Substitutions in a minibinder designed against bacterial IF-3

The starting design was a 63-residue, three-helix minibinder directed at bacterial translation initiation factor IF-3. All structures and binding changes described here were computed, and none was checked by measurement.

Target sequence: MRSGIRLKVNREIRAPRVRVITHTGEQIGVLTLHEALARAEEEGLDLVEISSGSNPPVCKIINYGKFRYDQTKREKESKKAQHQVKVKEIKIKPNIDIHDLETKIRHAREFITKGNKVKVTCMFRGREMAHPEIGDKLLRKVCEDLDDIAMVESPSKLFGRMLIVILAPGGKKKKEGAKLGSEEQPAREEESA

Starting design: GEEEWDRFEEFATFLYTNGLFTEEEVQRAIKRFMEFMEQGIDLGSPEFAFFFIIFILREEEEQ

The binder's helix 1 lay across the target's strands, with acidic side chains facing target K91, R125 and R161 and its far end near target A81. Helix 2 gathered around target F159. Helix 3 reached a separate patch, setting phenylalanines against target I50, I62 and F67 and glutamates beside target K60 and K66. Each round made a substitution in the reference, meaning the best design so far, which at first was the starting design.

Round 1 made the substitution E60→L in helix 3, where the glutamate had rested against target T24 and formed a salt bridge with target K60. In a word, the predicted effect was neutral. The leucine kept the T24 contact but could not pair with the lysine. That bridge probably contributed little, as is common when water competes for both charges. The reference was unchanged.

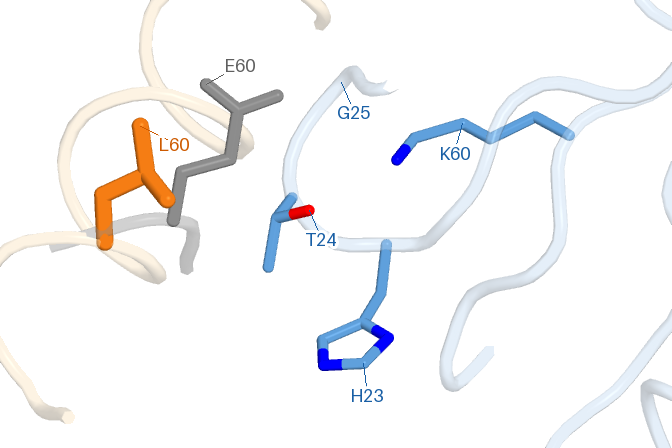
E60→L is shown near target T24 and K60, with the old side chain in gray, the new one in orange and target residues in blue. Each close-up shows one of several predicted models, with close polar atoms joined by dashes; the text follows the consensus of the predictions, so the two can differ.

Round 2 tried F52→V in helix 3, whose ring had lain against target I50, K60 and F67. Against the target, the variant was predicted to perform on par with the reference. Valine still reached I50 and F67 but not K60, and binder F48 lost touch with target F67. A smaller nonpolar group apparently sufficed, though with no advantage, so F52 stayed.

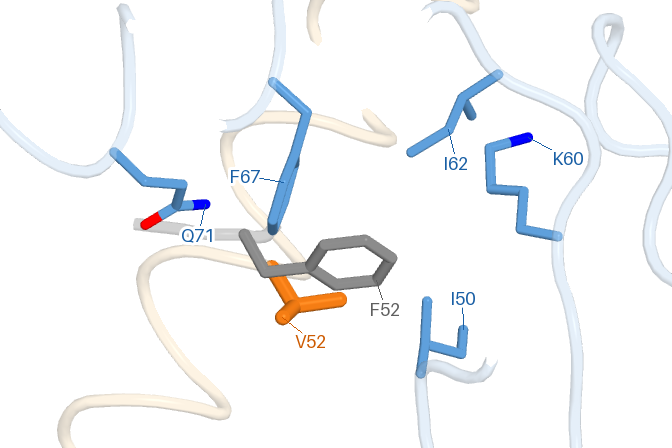
F52→V is shown with target I50, K60, I62 and F67.

Round 3 tested E60→S, again replacing the glutamate that met target T24 and K60. Per the model, the substitution probably left recognition of the target intact. Serine only grazed T24 and made no salt bridge, while binder R32 gained a hydrogen bond to the backbone of target G25. With leucine and serine both tolerated, neither charge nor size seemed important here. E60 was retained.

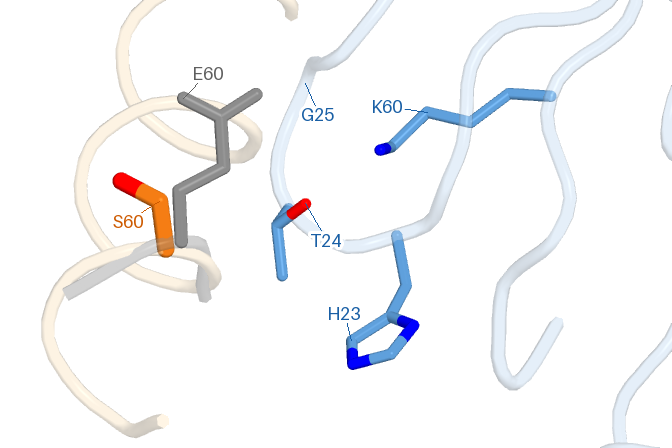
E60→S is shown beside target H23, T24, G25 and K60.

Round 4 introduced V26→R in helix 2, where valine had leaned on target F159. The computed consequence was preserved binding. Arginine also touched F159, plausibly through the flexible hydrocarbon part of its side chain, although the hydrogen bonds from binder T13 to target K119 and from binder Y16 to target S154 disappeared. The substitution was not carried forward.

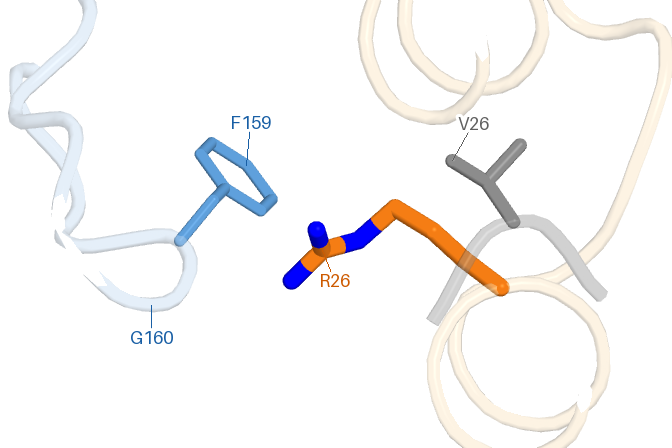
V26→R is shown with target F159 and G160.

Round 5 made E9→L in helix 1. The glutamate had formed a salt bridge with target R161 and a hydrogen bond to its backbone. Summed up in a word, the prediction was better. Leucine gave up those interactions and settled against target M162. Nearby, binder T13 also met M162, binder W5 reached target G160, and binder E2 gained a backbone hydrogen bond with R161. A nonpolar side chain probably suited the methionine's surroundings, and the lost charge may have been dispensable because binder E2 and D6 also faced R161. The E9→L variant became the reference.

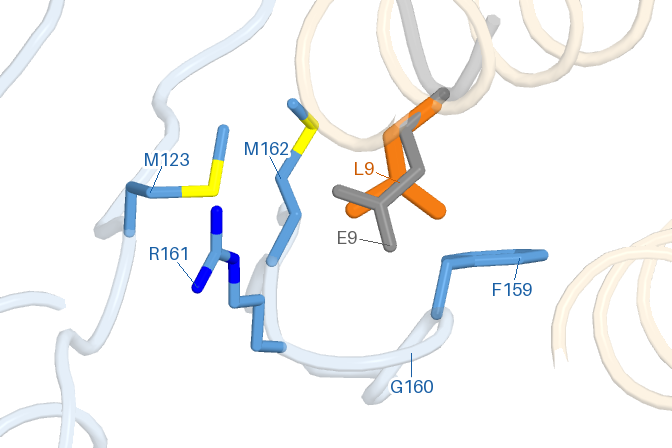
E9→L is shown among target F159, G160, R161 and M162.

Round 6 tried V26→Y, at the helix 2 valine that touched target F159. Against the target, this variant was predicted to perform far worse than the reference. It could not be placed reliably on IF-3, so there were no contacts to explain the loss. Since arginine had been tolerated, albeit before E9→L, size alone was an unlikely cause. A rigid ring may have been unable to bend out of the way as a flexible chain could. V26 stayed.

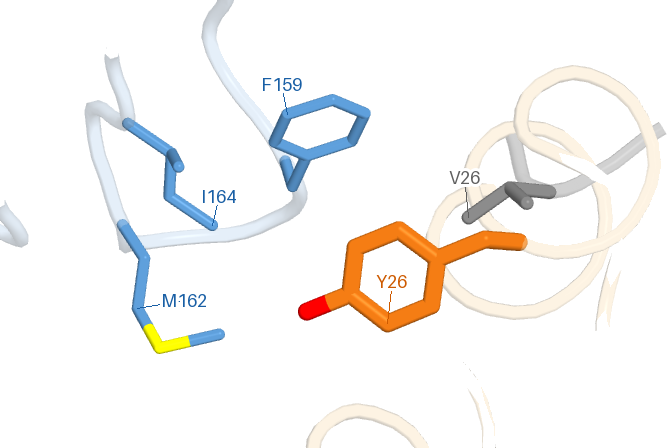
V26→Y is shown with target F159, M162 and I164.

Round 7 tested R58→K in helix 3. The arginine had paired with target D70 while lying near the like charge of target R74. According to the model, recognition was probably unaffected. Lysine remained near R74 without bridging to D70, while binder I41 gained contacts with target I50 and S51. Either the bridge was worth little or shifts elsewhere offset it. The reference kept R58.

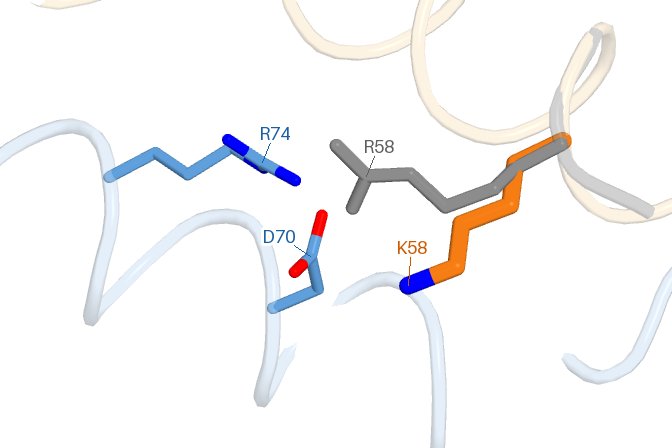
R58→K is shown alongside target D70 and R74.

Round 8 introduced F52→I, replacing the ring that met target I50, K60 and F67. The predicted result was that binding held steady. Like valine, isoleucine kept I50 and F67 and lost K60, which supported the idea that this position did not need an aromatic ring. The reference did not change.

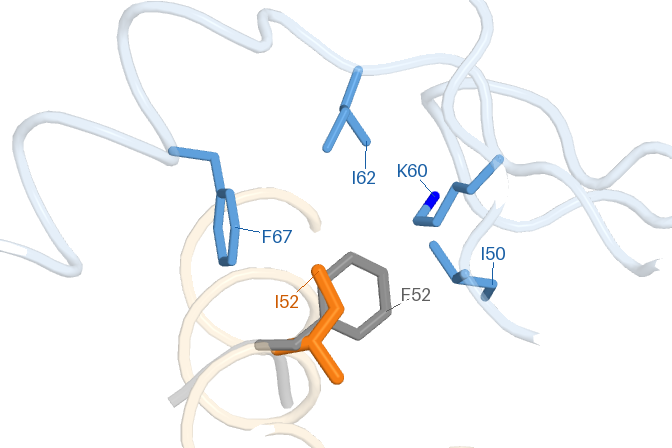
F52→I is shown with target I50, K60, I62 and F67.

Round 9 made F14→E in helix 1, where phenylalanine had covered target A81, Q82 and V85. The one-word verdict from the computation was neutral. Glutamate made only glancing contact with target Q82 and K119. Losing so much nonpolar surface at no evident cost suggested that the ring had added little, but the substitution was not adopted.

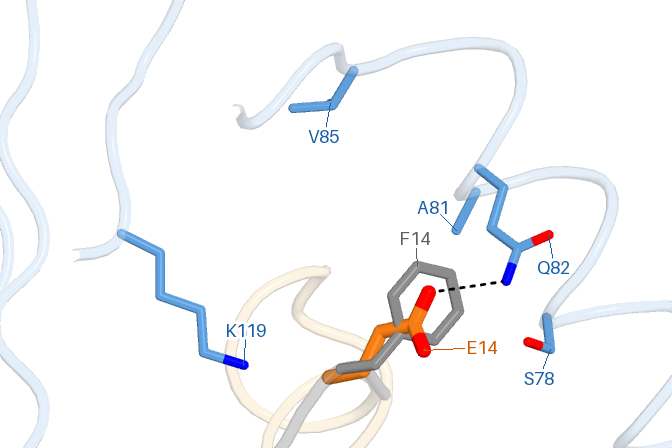
F14→E is shown near target A81, Q82, V85 and K119.

Round 10 tried Q27→M in the binder's helix 2. The glutamine had made a hydrogen bond to the backbone of target L158 and rested on target F159. The variant was predicted to perform worse against the target than the reference did. Methionine maintained the F159 contact but lacked the amide for the hydrogen bond. That bond probably helped hold helix 2 against the target strand, and binder Q27 was kept.

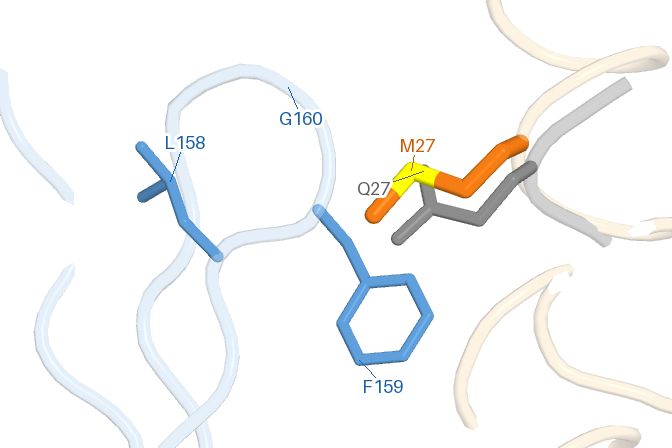
Q27→M is shown beside target L158, F159 and G160.

Round 11 tested T13→I in helix 1. The threonine had hydrogen-bonded to target K119 while nestling among target F159, M162 and I164. The model indicated that recognition probably remained intact. Isoleucine kept those nonpolar neighbors and lay against K119 without the hydrogen bond. Binder D6 and E10 gained contact with M162, while D6 lost its bridge to target R125. Added packing may have balanced the lost polar interactions, and T13 stayed.

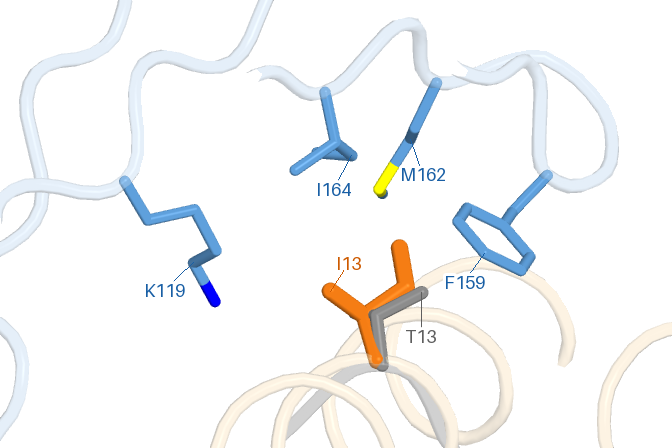
T13→I is shown among target K119, F159, M162 and I164.

Round 12 introduced F51→Y in helix 3, where the ring had lain along target R74, E75 and S78. The modelled consequence was preserved binding. Tyrosine stayed against R74 and E75 but lost S78, and its hydroxyl found no hydrogen-bond partner on the target, which may explain the lack of benefit. The reference retained F51.

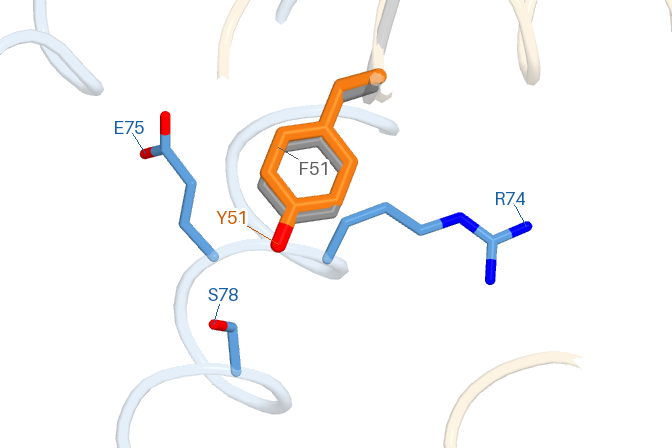
F51→Y is shown with target R74, E75 and S78.

Round 13 made L20→I in the loop after helix 1, where leucine had brushed target E77, S78 and A81. Put in a word, the predicted change was neutral. Isoleucine touched the same residues just as lightly, so the fit was probably too loose for side-chain branching to matter. L20 remained.

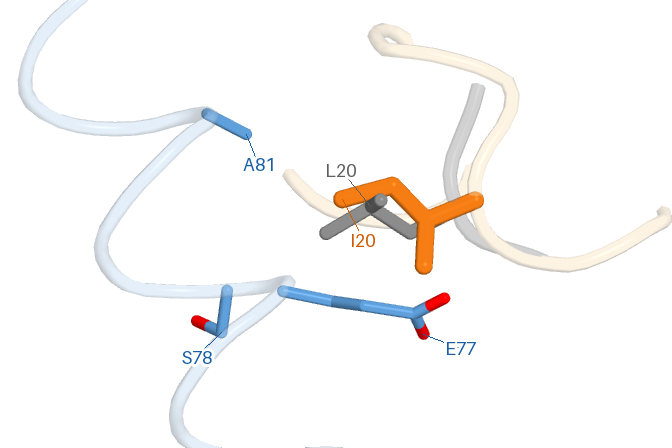
L20→I is shown near target E77, S78 and A81.

Round 14 tried F14→D, at the helix 1 ring that covered target A81, Q82 and V85. Against the target, the variant was predicted to outperform the reference. Aspartate gave up that packing and formed a salt bridge with target K119, despite the nearby negative charge of target E89. Glutamate had carried the same charge without making this bridge, so the shorter side chain probably placed its carboxylate more suitably. F14→D joined E9→L in the reference.

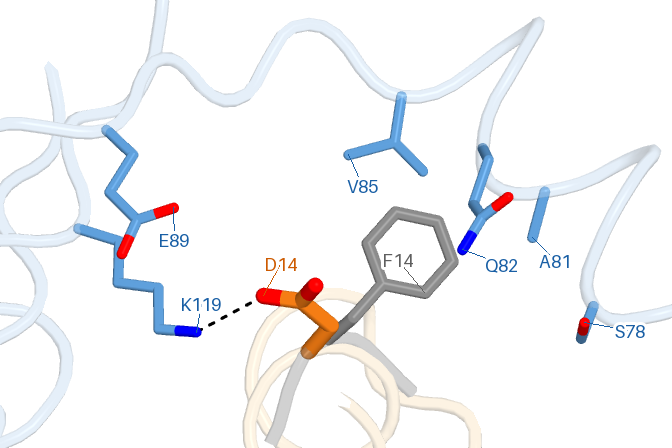
F14→D is shown with target A81, Q82, V85, E89 and K119.

Round 15 tested N18→L at the end of helix 1, where asparagine had only skimmed target A81, Q82 and V85. Per the model, the substitution probably enhanced recognition of the target, and by a large margin. Leucine fitted closely against those same residues, and binder Y16 gained contact with target I166. This largely nonpolar patch probably suited leucine better than a polar amide. It was also the patch F14 had vacated, although L18 was never tried alongside F14, so any cooperation between the substitutions remained untested. N18→L was carried forward.

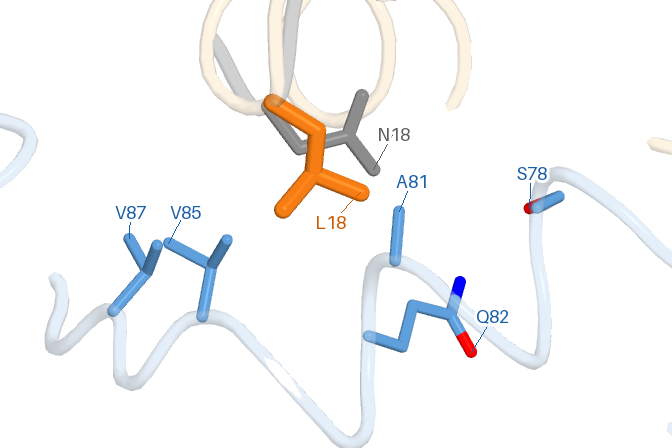
N18→L is shown with target A81, Q82, V85 and V87.

The best design overall combined E9→L, F14→D and N18→L, all in helix 1, and was predicted to bind far better than the starting design, with a confidently modelled interface.

Final design: GEEEWDRFLEFATDLYTLGLFTEEEVQRAIKRFMEFMEQGIDLGSPEFAFFFIIFILREEEEQ

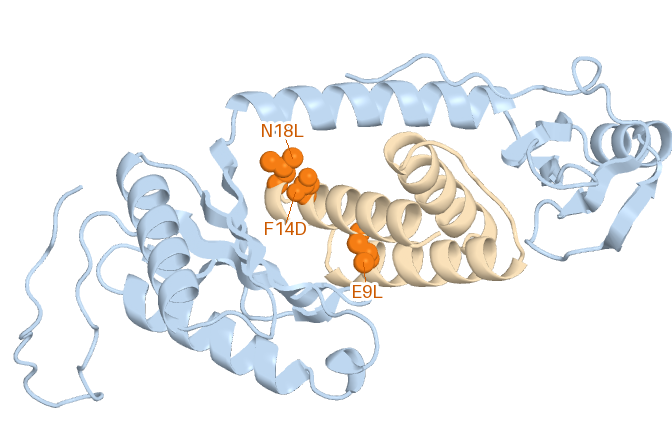
The whole final complex is shown with the target in pale blue, the binder in pale orange and the side chains that differ from the start as orange spheres.

Against this target, the predictions favored a helix 1 that combined nonpolar contact with well-placed charge: leucine at binder position 9 for target M162, leucine at 18 for target A81, Q82 and V85, and the short acid aspartate at 14 for target K119. Binder T13, Y16, E23, V26, Q27 and I30 surrounded target F159, and this region called for care. The predictions favored keeping glutamine at 27, with its bond to the target backbone, and valine at 26, where arginine was also tolerated. Methionine at 27 and tyrosine at 26 were the choices to avoid. Helix 3 supplied broad contact through binder F48, F51, F52 and F55 and was forgiving wherever it was tested, accepting smaller nonpolar side chains at 52, tyrosine at 51, lysine at 58 and uncharged residues at 60, with no predicted gain from any of them.